The target was a DNA binding domain-containing protein of the excisionase family, from Micrococcaceae.

Target sequence: MNIDDTFQPERVFTTTQLAEALQISNNQVTTLAQRDNWPHMKVGNRLRFTETHVKEIYELLKAPETRPTEPRRKVGSRSRQSRATY

Starting minibinder: SSAEVVAKLALALEMVRKMIRRKRRRIAAAGGEDEPPNPGGEEGNLSNREGLREFERNERRNERQLAAARA

Here is the predicted structure of the unmutated complex.
């Protein structure tokens, strides 16, 4: 475990990398992040997705559609972050 | 490597099919009405109906790629 090489936080993916993993376009990824509140971060004006964000996105897609009131607070969507500031 | 490609494509197809279902439900919940695009025509500007169309294209492409990877 060393300072330079081993201090590597989560890998961060661009829209292109996430789009390729999901087999959709960059515009689709950006739309989902901005309009469907998929978890993401921004570096400057650019969207970035950590490994944790990607995992959350996959879990969001796996969730049953019949439970709109359950895990929305745990999905990390819009209200989770704003309201979790309690 | 070949098995990894097949697994990746199968997952992508499953995810796209779920995106299609979610998008169809959003359109139905809105009474069939489409959301306007974001102002300025930026990336991330697909309406619900445009997004559904794109996902349906993605589904067909993923099906073809998966079939090719298995052949």
């Amino acid at each position: 475990m060393n300072i330079d090489d081993t201090f590597q936080p989560e890998r961060v993916f661009t829209t292109t990398q996430l789009a390729e993993a999901l087999q959709i376009s960059n515009n689709q990824v950006t739309t989902l992040a901005q309009r469907d509140n998929w978890p993401h971060m921004k570096v400057g004006n650019r969207l970035r997705f950590t490994e944790t964000h990607v995992k959350e996105i996959y879990e969001l897609l796996k969730a049953p559609e019949t439970r709109p009131t359950e895990p929305r607070r745990k999905v990390g969507s819009r209200s989770r972050q704003s309201r979790a500031t309690y | 490597s070949s098995a990894e490609v097949v697994a990746k494509l199968a997952l992508a197809l499953e995810m796209v099919r779920k995106m299609i279902r979610r998008k169809r439900r959003r359109i139905a919940a809105a009474g069939g009405e489409d959301e306007p695009p974001n102002p300025g025509g930026e990336e991330g500007n697909l309406s619900n109906r445009e997004g559904l169309r794109e996902f349906e294209r993605n589904e067909r492409r993923n099906e073809r790629q998966l079939a090719a990877a298995r052949a």

All structures and binding effects described here were computed, and none was measured.

## Mutant 1: L9M and E43Q

With binder substitutions L9M and E43Q, the predicted interface was worse than that of the start, which remained the working design. L9, in helix 1, had only grazed target Q23, while loop residue E43 had rested against target T30. The mutant could not be placed reliably on the target, and neither substitution could be blamed alone.

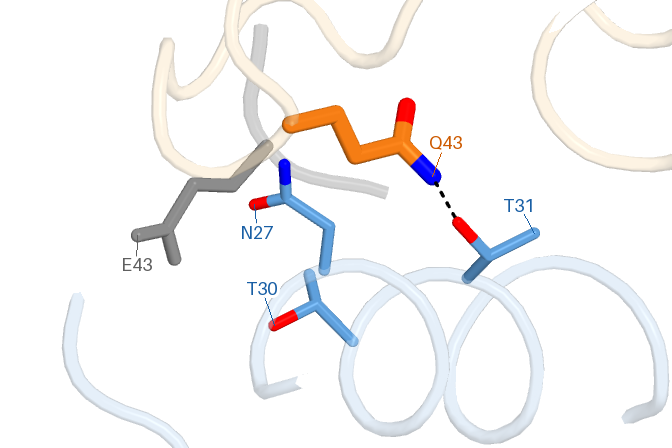
E43Q near target N27, T30 and T31, with the old side chain gray, the new one orange and target residues blue. Dashes in these pictures mark polar contacts in a single prediction; the text follows the consensus of the predictions, so the two can differ.

## Mutant 2: F55V

F55V made for a far worse predicted binder. From helix 2, the phenylalanine ring had covered target I24, Q28 and L32. No dependable binding mode emerged with valine, which was probably too short to span this largely hydrophobic patch.

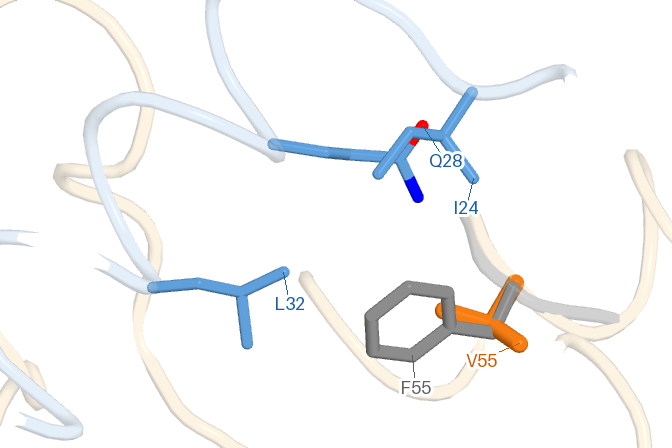
F55V laid onto the earlier pose, beside target I24, Q28 and L32.

## Mutant 3: E35D

After E35D, the modelled interface was less stable. Binder E35, in the loop, had formed a salt bridge with target R35. Aspartate kept the charge on a shorter side chain, but the mutant's placement was too uncertain to show whether reach was the problem.

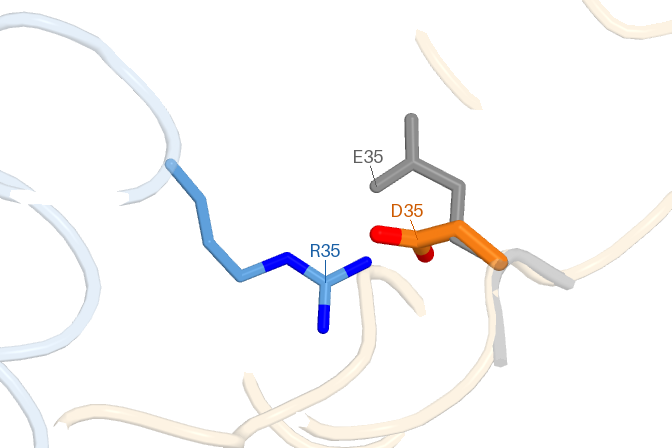
E35D superimposed on the earlier pose, with target R35.

## Mutant 4: N62I

Incorporating N62I raised predicted affinity. Both side chains packed from helix 2 against target Q23, and isoleucine may have offered a better nonpolar surface for the glutamine's methylene groups. The gain came despite the loss of a salt bridge between binder R25 and target E65. N62I entered the working design.

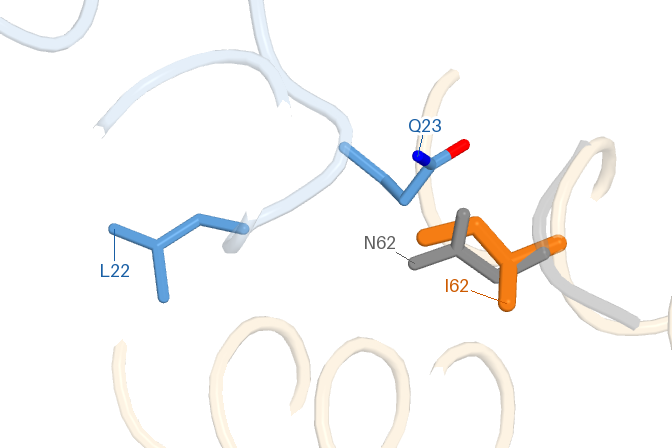
N62I beside target L22 and Q23.

## Mutant 5: N38I and E43Q

For N38I with E43Q, the computed interface was worse than the working design's. In the binder loop, I38 settled against target Q34 and R35, which asparagine had only brushed, while Q43 lost the glutamate's faint contacts with target N27, T30 and Q34. Binder G44 also lost its backbone hydrogen bond to target N27, and binder K23 approached the like charge of target R35. These costs may have outweighed the new packing.

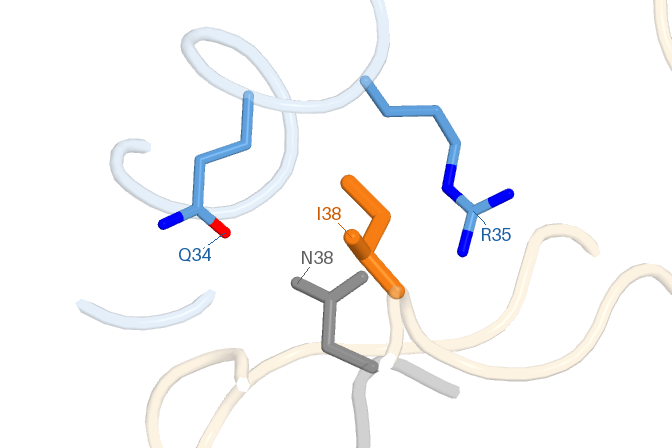
N38I near target Q34 and R35, with the old binder laid onto the new pose.

## Mutant 6: E43D

E43D gave a weaker binder in the prediction. The loop glutamate had only skimmed target N27, T30 and Q34, yet shortening it left no reliable model of the complex. Such light contacts did not explain the decline.

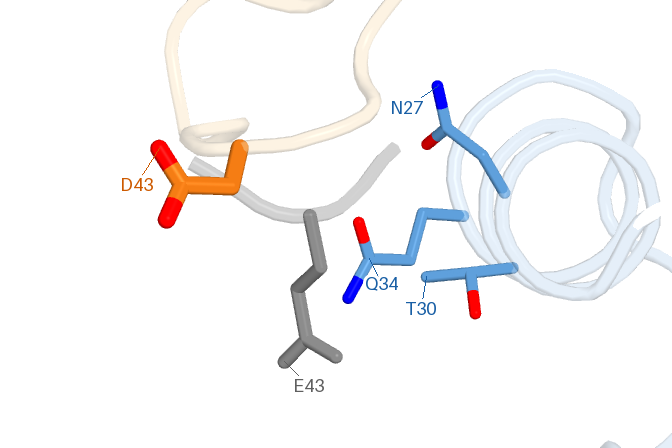
E43D laid onto the earlier pose, near target N27, T30 and Q34.

## Mutant 7: M15A

The interface after M15A was predicted to be far less stable. M15 had reached from helix 1 into a cluster of target L22, Y58, L61 and K62. The mutant had no convincing placement, plausibly because alanine's methyl group could not fill the space occupied by a long, flexible, nonpolar side chain.

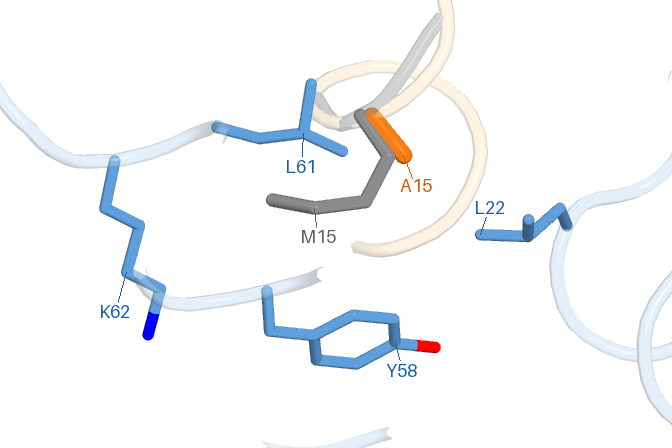
M15A superimposed on the earlier pose, among target L22, Y58, L61 and K62.

## Mutant 8: L11P and E35M

Incorporating L11P and E35M left predicted affinity about the same. In helix 1, proline gave up the leucine's contact with target Y58. In the loop, M35 replaced the salt bridge to target R35 with packing and a backbone hydrogen bond to that residue. Proline usually strains a helix, so opposing effects may have cancelled, or both may have been small. Neither substitution was kept.

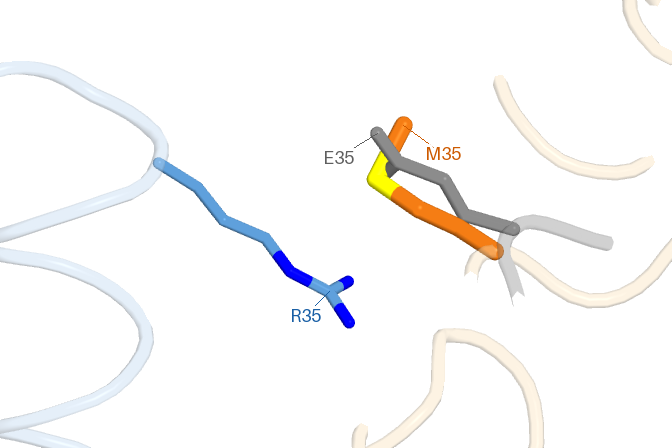
E35M beside target R35.

## Mutant 9: G51L

With G51L, the predicted interface was far better than that of the working design. Glycine, in helix 2, had scarcely reached target Q28, whereas leucine packed against both Q28 and T31. It probably filled an empty space, and its greater helix propensity may also have steadied the binder. Although binder M19 lost contact with target L22, G51L was carried forward alongside N62I.

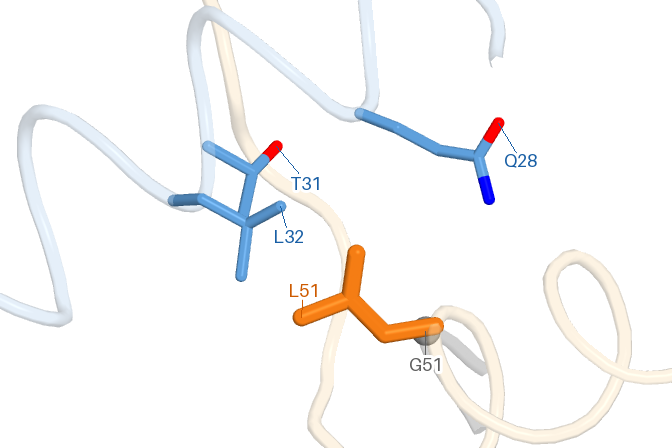
G51L with target Q28, T31 and L32.

## Mutant 10: E35D

In this background, E35D made for an essentially unchanged predicted binder and was not retained. Aspartate preserved both the packing and the salt bridge with target R35. The same substitution had hurt the starting design, so its effect apparently depended on the surrounding interface.

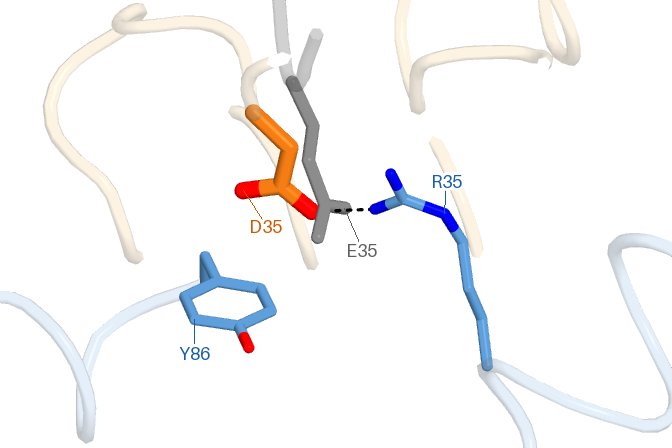
E35D with target R35 and Y86.

## Mutant 11: K18R and K23D

After K18R and K23D, both in helix 1, the modelled interface was more stable. K18 had lain against target L61 and K62; arginine kept the K62 packing and hydrogen-bonded to the backbone of both. The charge reversal at binder position 23 exchanged a salt bridge with target D36 for one with target R35.

Binder R26 now also packed against target R35, and the aspartate may have eased the repulsion between them. Both substitutions joined the working design, their separate contributions unresolved.

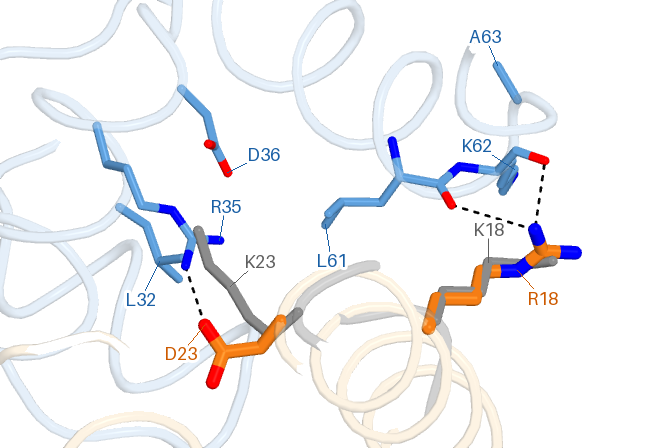
K18R and K23D with target L32, R35, D36, L61, K62 and A63.

## Mutant 12: P37Y and L46S

Introducing P37Y and L46S into the loop reduced predicted affinity. P37 had rested on target T31, Q34 and R35, and L46 on target N27, Q28 and T31, with a backbone hydrogen bond to T31. Neither replacement held a lasting contact. Losing proline's rigidity, leucine's nonpolar bulk or both may have loosened the loop, since binder E43 and G44 lost hydrogen bonds too.

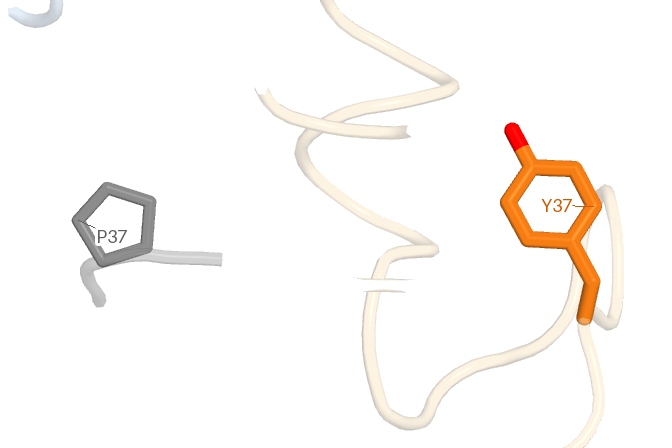
P37Y, with the old binder laid onto the new pose and no target residue close enough to draw.

## Mutant 13: R22N and N58F

For R22N with N58F, the computed interface was far worse than the working design's. R22, in helix 1, had formed a salt bridge with target D36, hydrogen-bonded to the backbone of target L60 and leaned on target E65. N58, in helix 2, had touched target I24 and hydrogen-bonded to target Q28. The mutant's binding mode was uncertain, but asparagine lacked arginine's charge and reach, and phenylalanine lacked a hydrogen-bonding side chain. Either could have been costly.

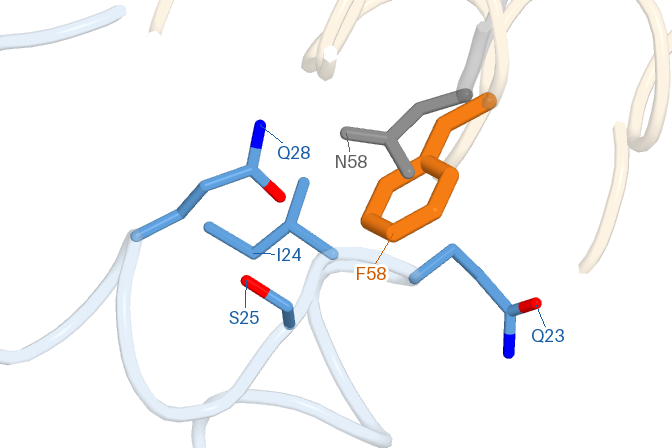
N58F with target Q23, I24, S25 and Q28.

## Mutant 14: L51H

L51H produced a far poorer predicted binder. Histidine kept this helix 2 position in contact with target T31 but no longer packed against Q28. Elsewhere, some contacts formed while others broke, including the salt bridge from binder K8 to target E20. A flat, polar ring seemed to fit the site less well than leucine's branched hydrocarbon.

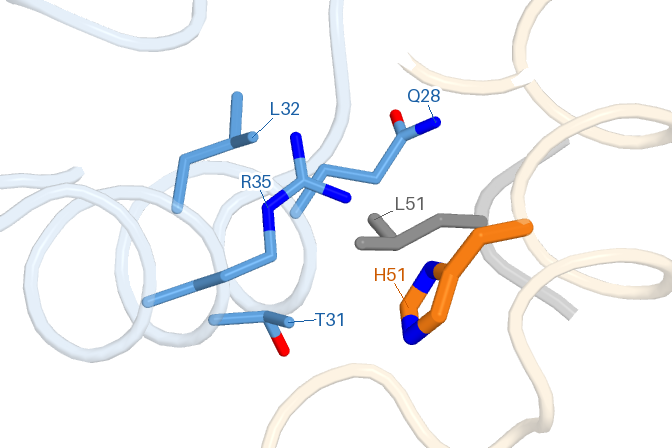
L51H among target Q28, T31, L32 and R35.

## Mutant 15: E42R

The interface after E42R was predicted to be about as stable as before. Both loop side chains merely brushed target N27, which probably explained why reversing the charge mattered so little. The working design kept E42.

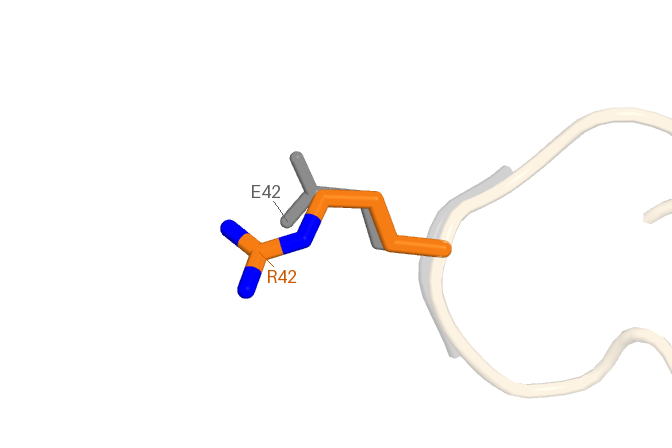
E42R, with no target residue near enough to be drawn.

## Mutant 16: F55V

Incorporating F55V into the current working design lowered predicted affinity. The ring's packing against target I24, Q28 and L32 shrank to a glancing contact with Q28. Binder M19 and L51 picked up contacts with target L32, perhaps explaining why the penalty was milder than in the starting design.

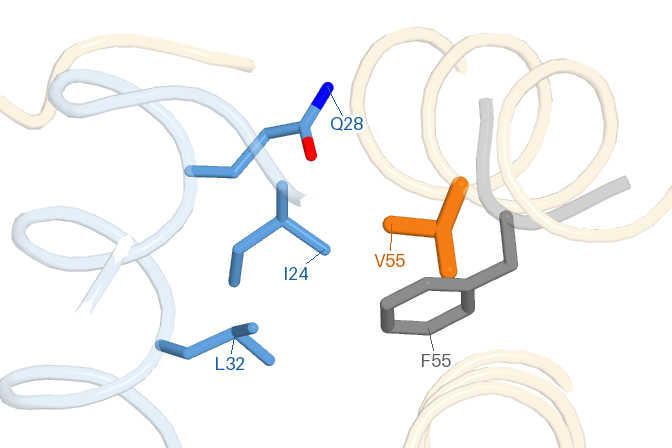
F55V beside target I24, Q28 and L32.

## Mutant 17: D23Q

With D23Q, the modelled interface was worse than that of the working design. The neutral glutamine in helix 1 lost the salt bridge to target R35 and only grazed target L32. This suggested that the negative charge was useful here, though it did not settle how much K18R had contributed earlier.

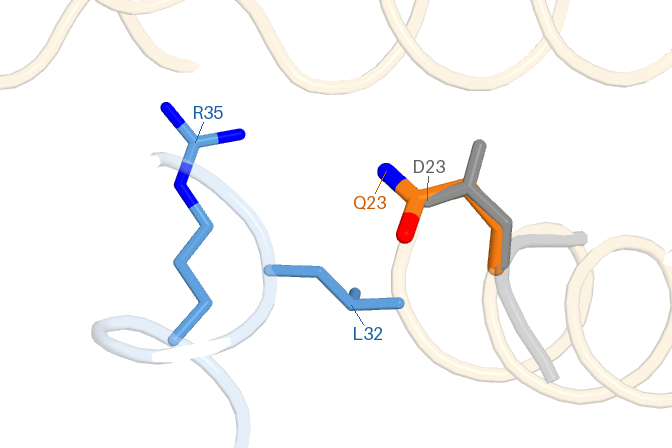
Binder substitution D23Q near target L32 and R35.

## The final design and the target's preferences

The best design overall was mutant 11, carrying K18R, K23D, G51L and N62I. It was predicted to bind far better than the start, and its interface was modelled with confidence.

Final sequence: SSAEVVAKLALALEMVRRMIRRDRRRIAAAGGEDEPPNPGGEEGNLSNRELLREFERNERRIERQLAAARA

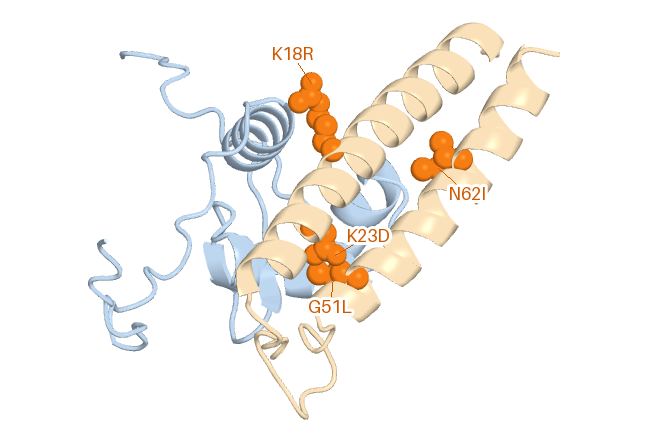
The final complex, with the target pale blue, the binder pale orange and side chains that differ from the start as orange spheres.

The predictions favored substantial nonpolar side chains on both binder helices: M15 against target L22, Y58, L61 and K62; L51 against target Q28 and T31; F55 against target I24, Q28 and L32; and I62 against target Q23. Around these, they favored an acid at binder position 23 facing target R35.

Evidence from paired substitutions was less direct. It supported binder R18 for hydrogen bonds to the target backbone, R22 for pairing with target D36, N58 for bonding to target Q28, and P37 and L46 for holding the loop against the surface around target T31.

The changes to avoid, by these predictions, were shrinking binder M15 or F55, placing glycine or histidine at position 51, neutralizing D23 and shortening E43. Binder position 42 tolerated a charge reversal, while tolerance at position 35 depended on the rest of the design.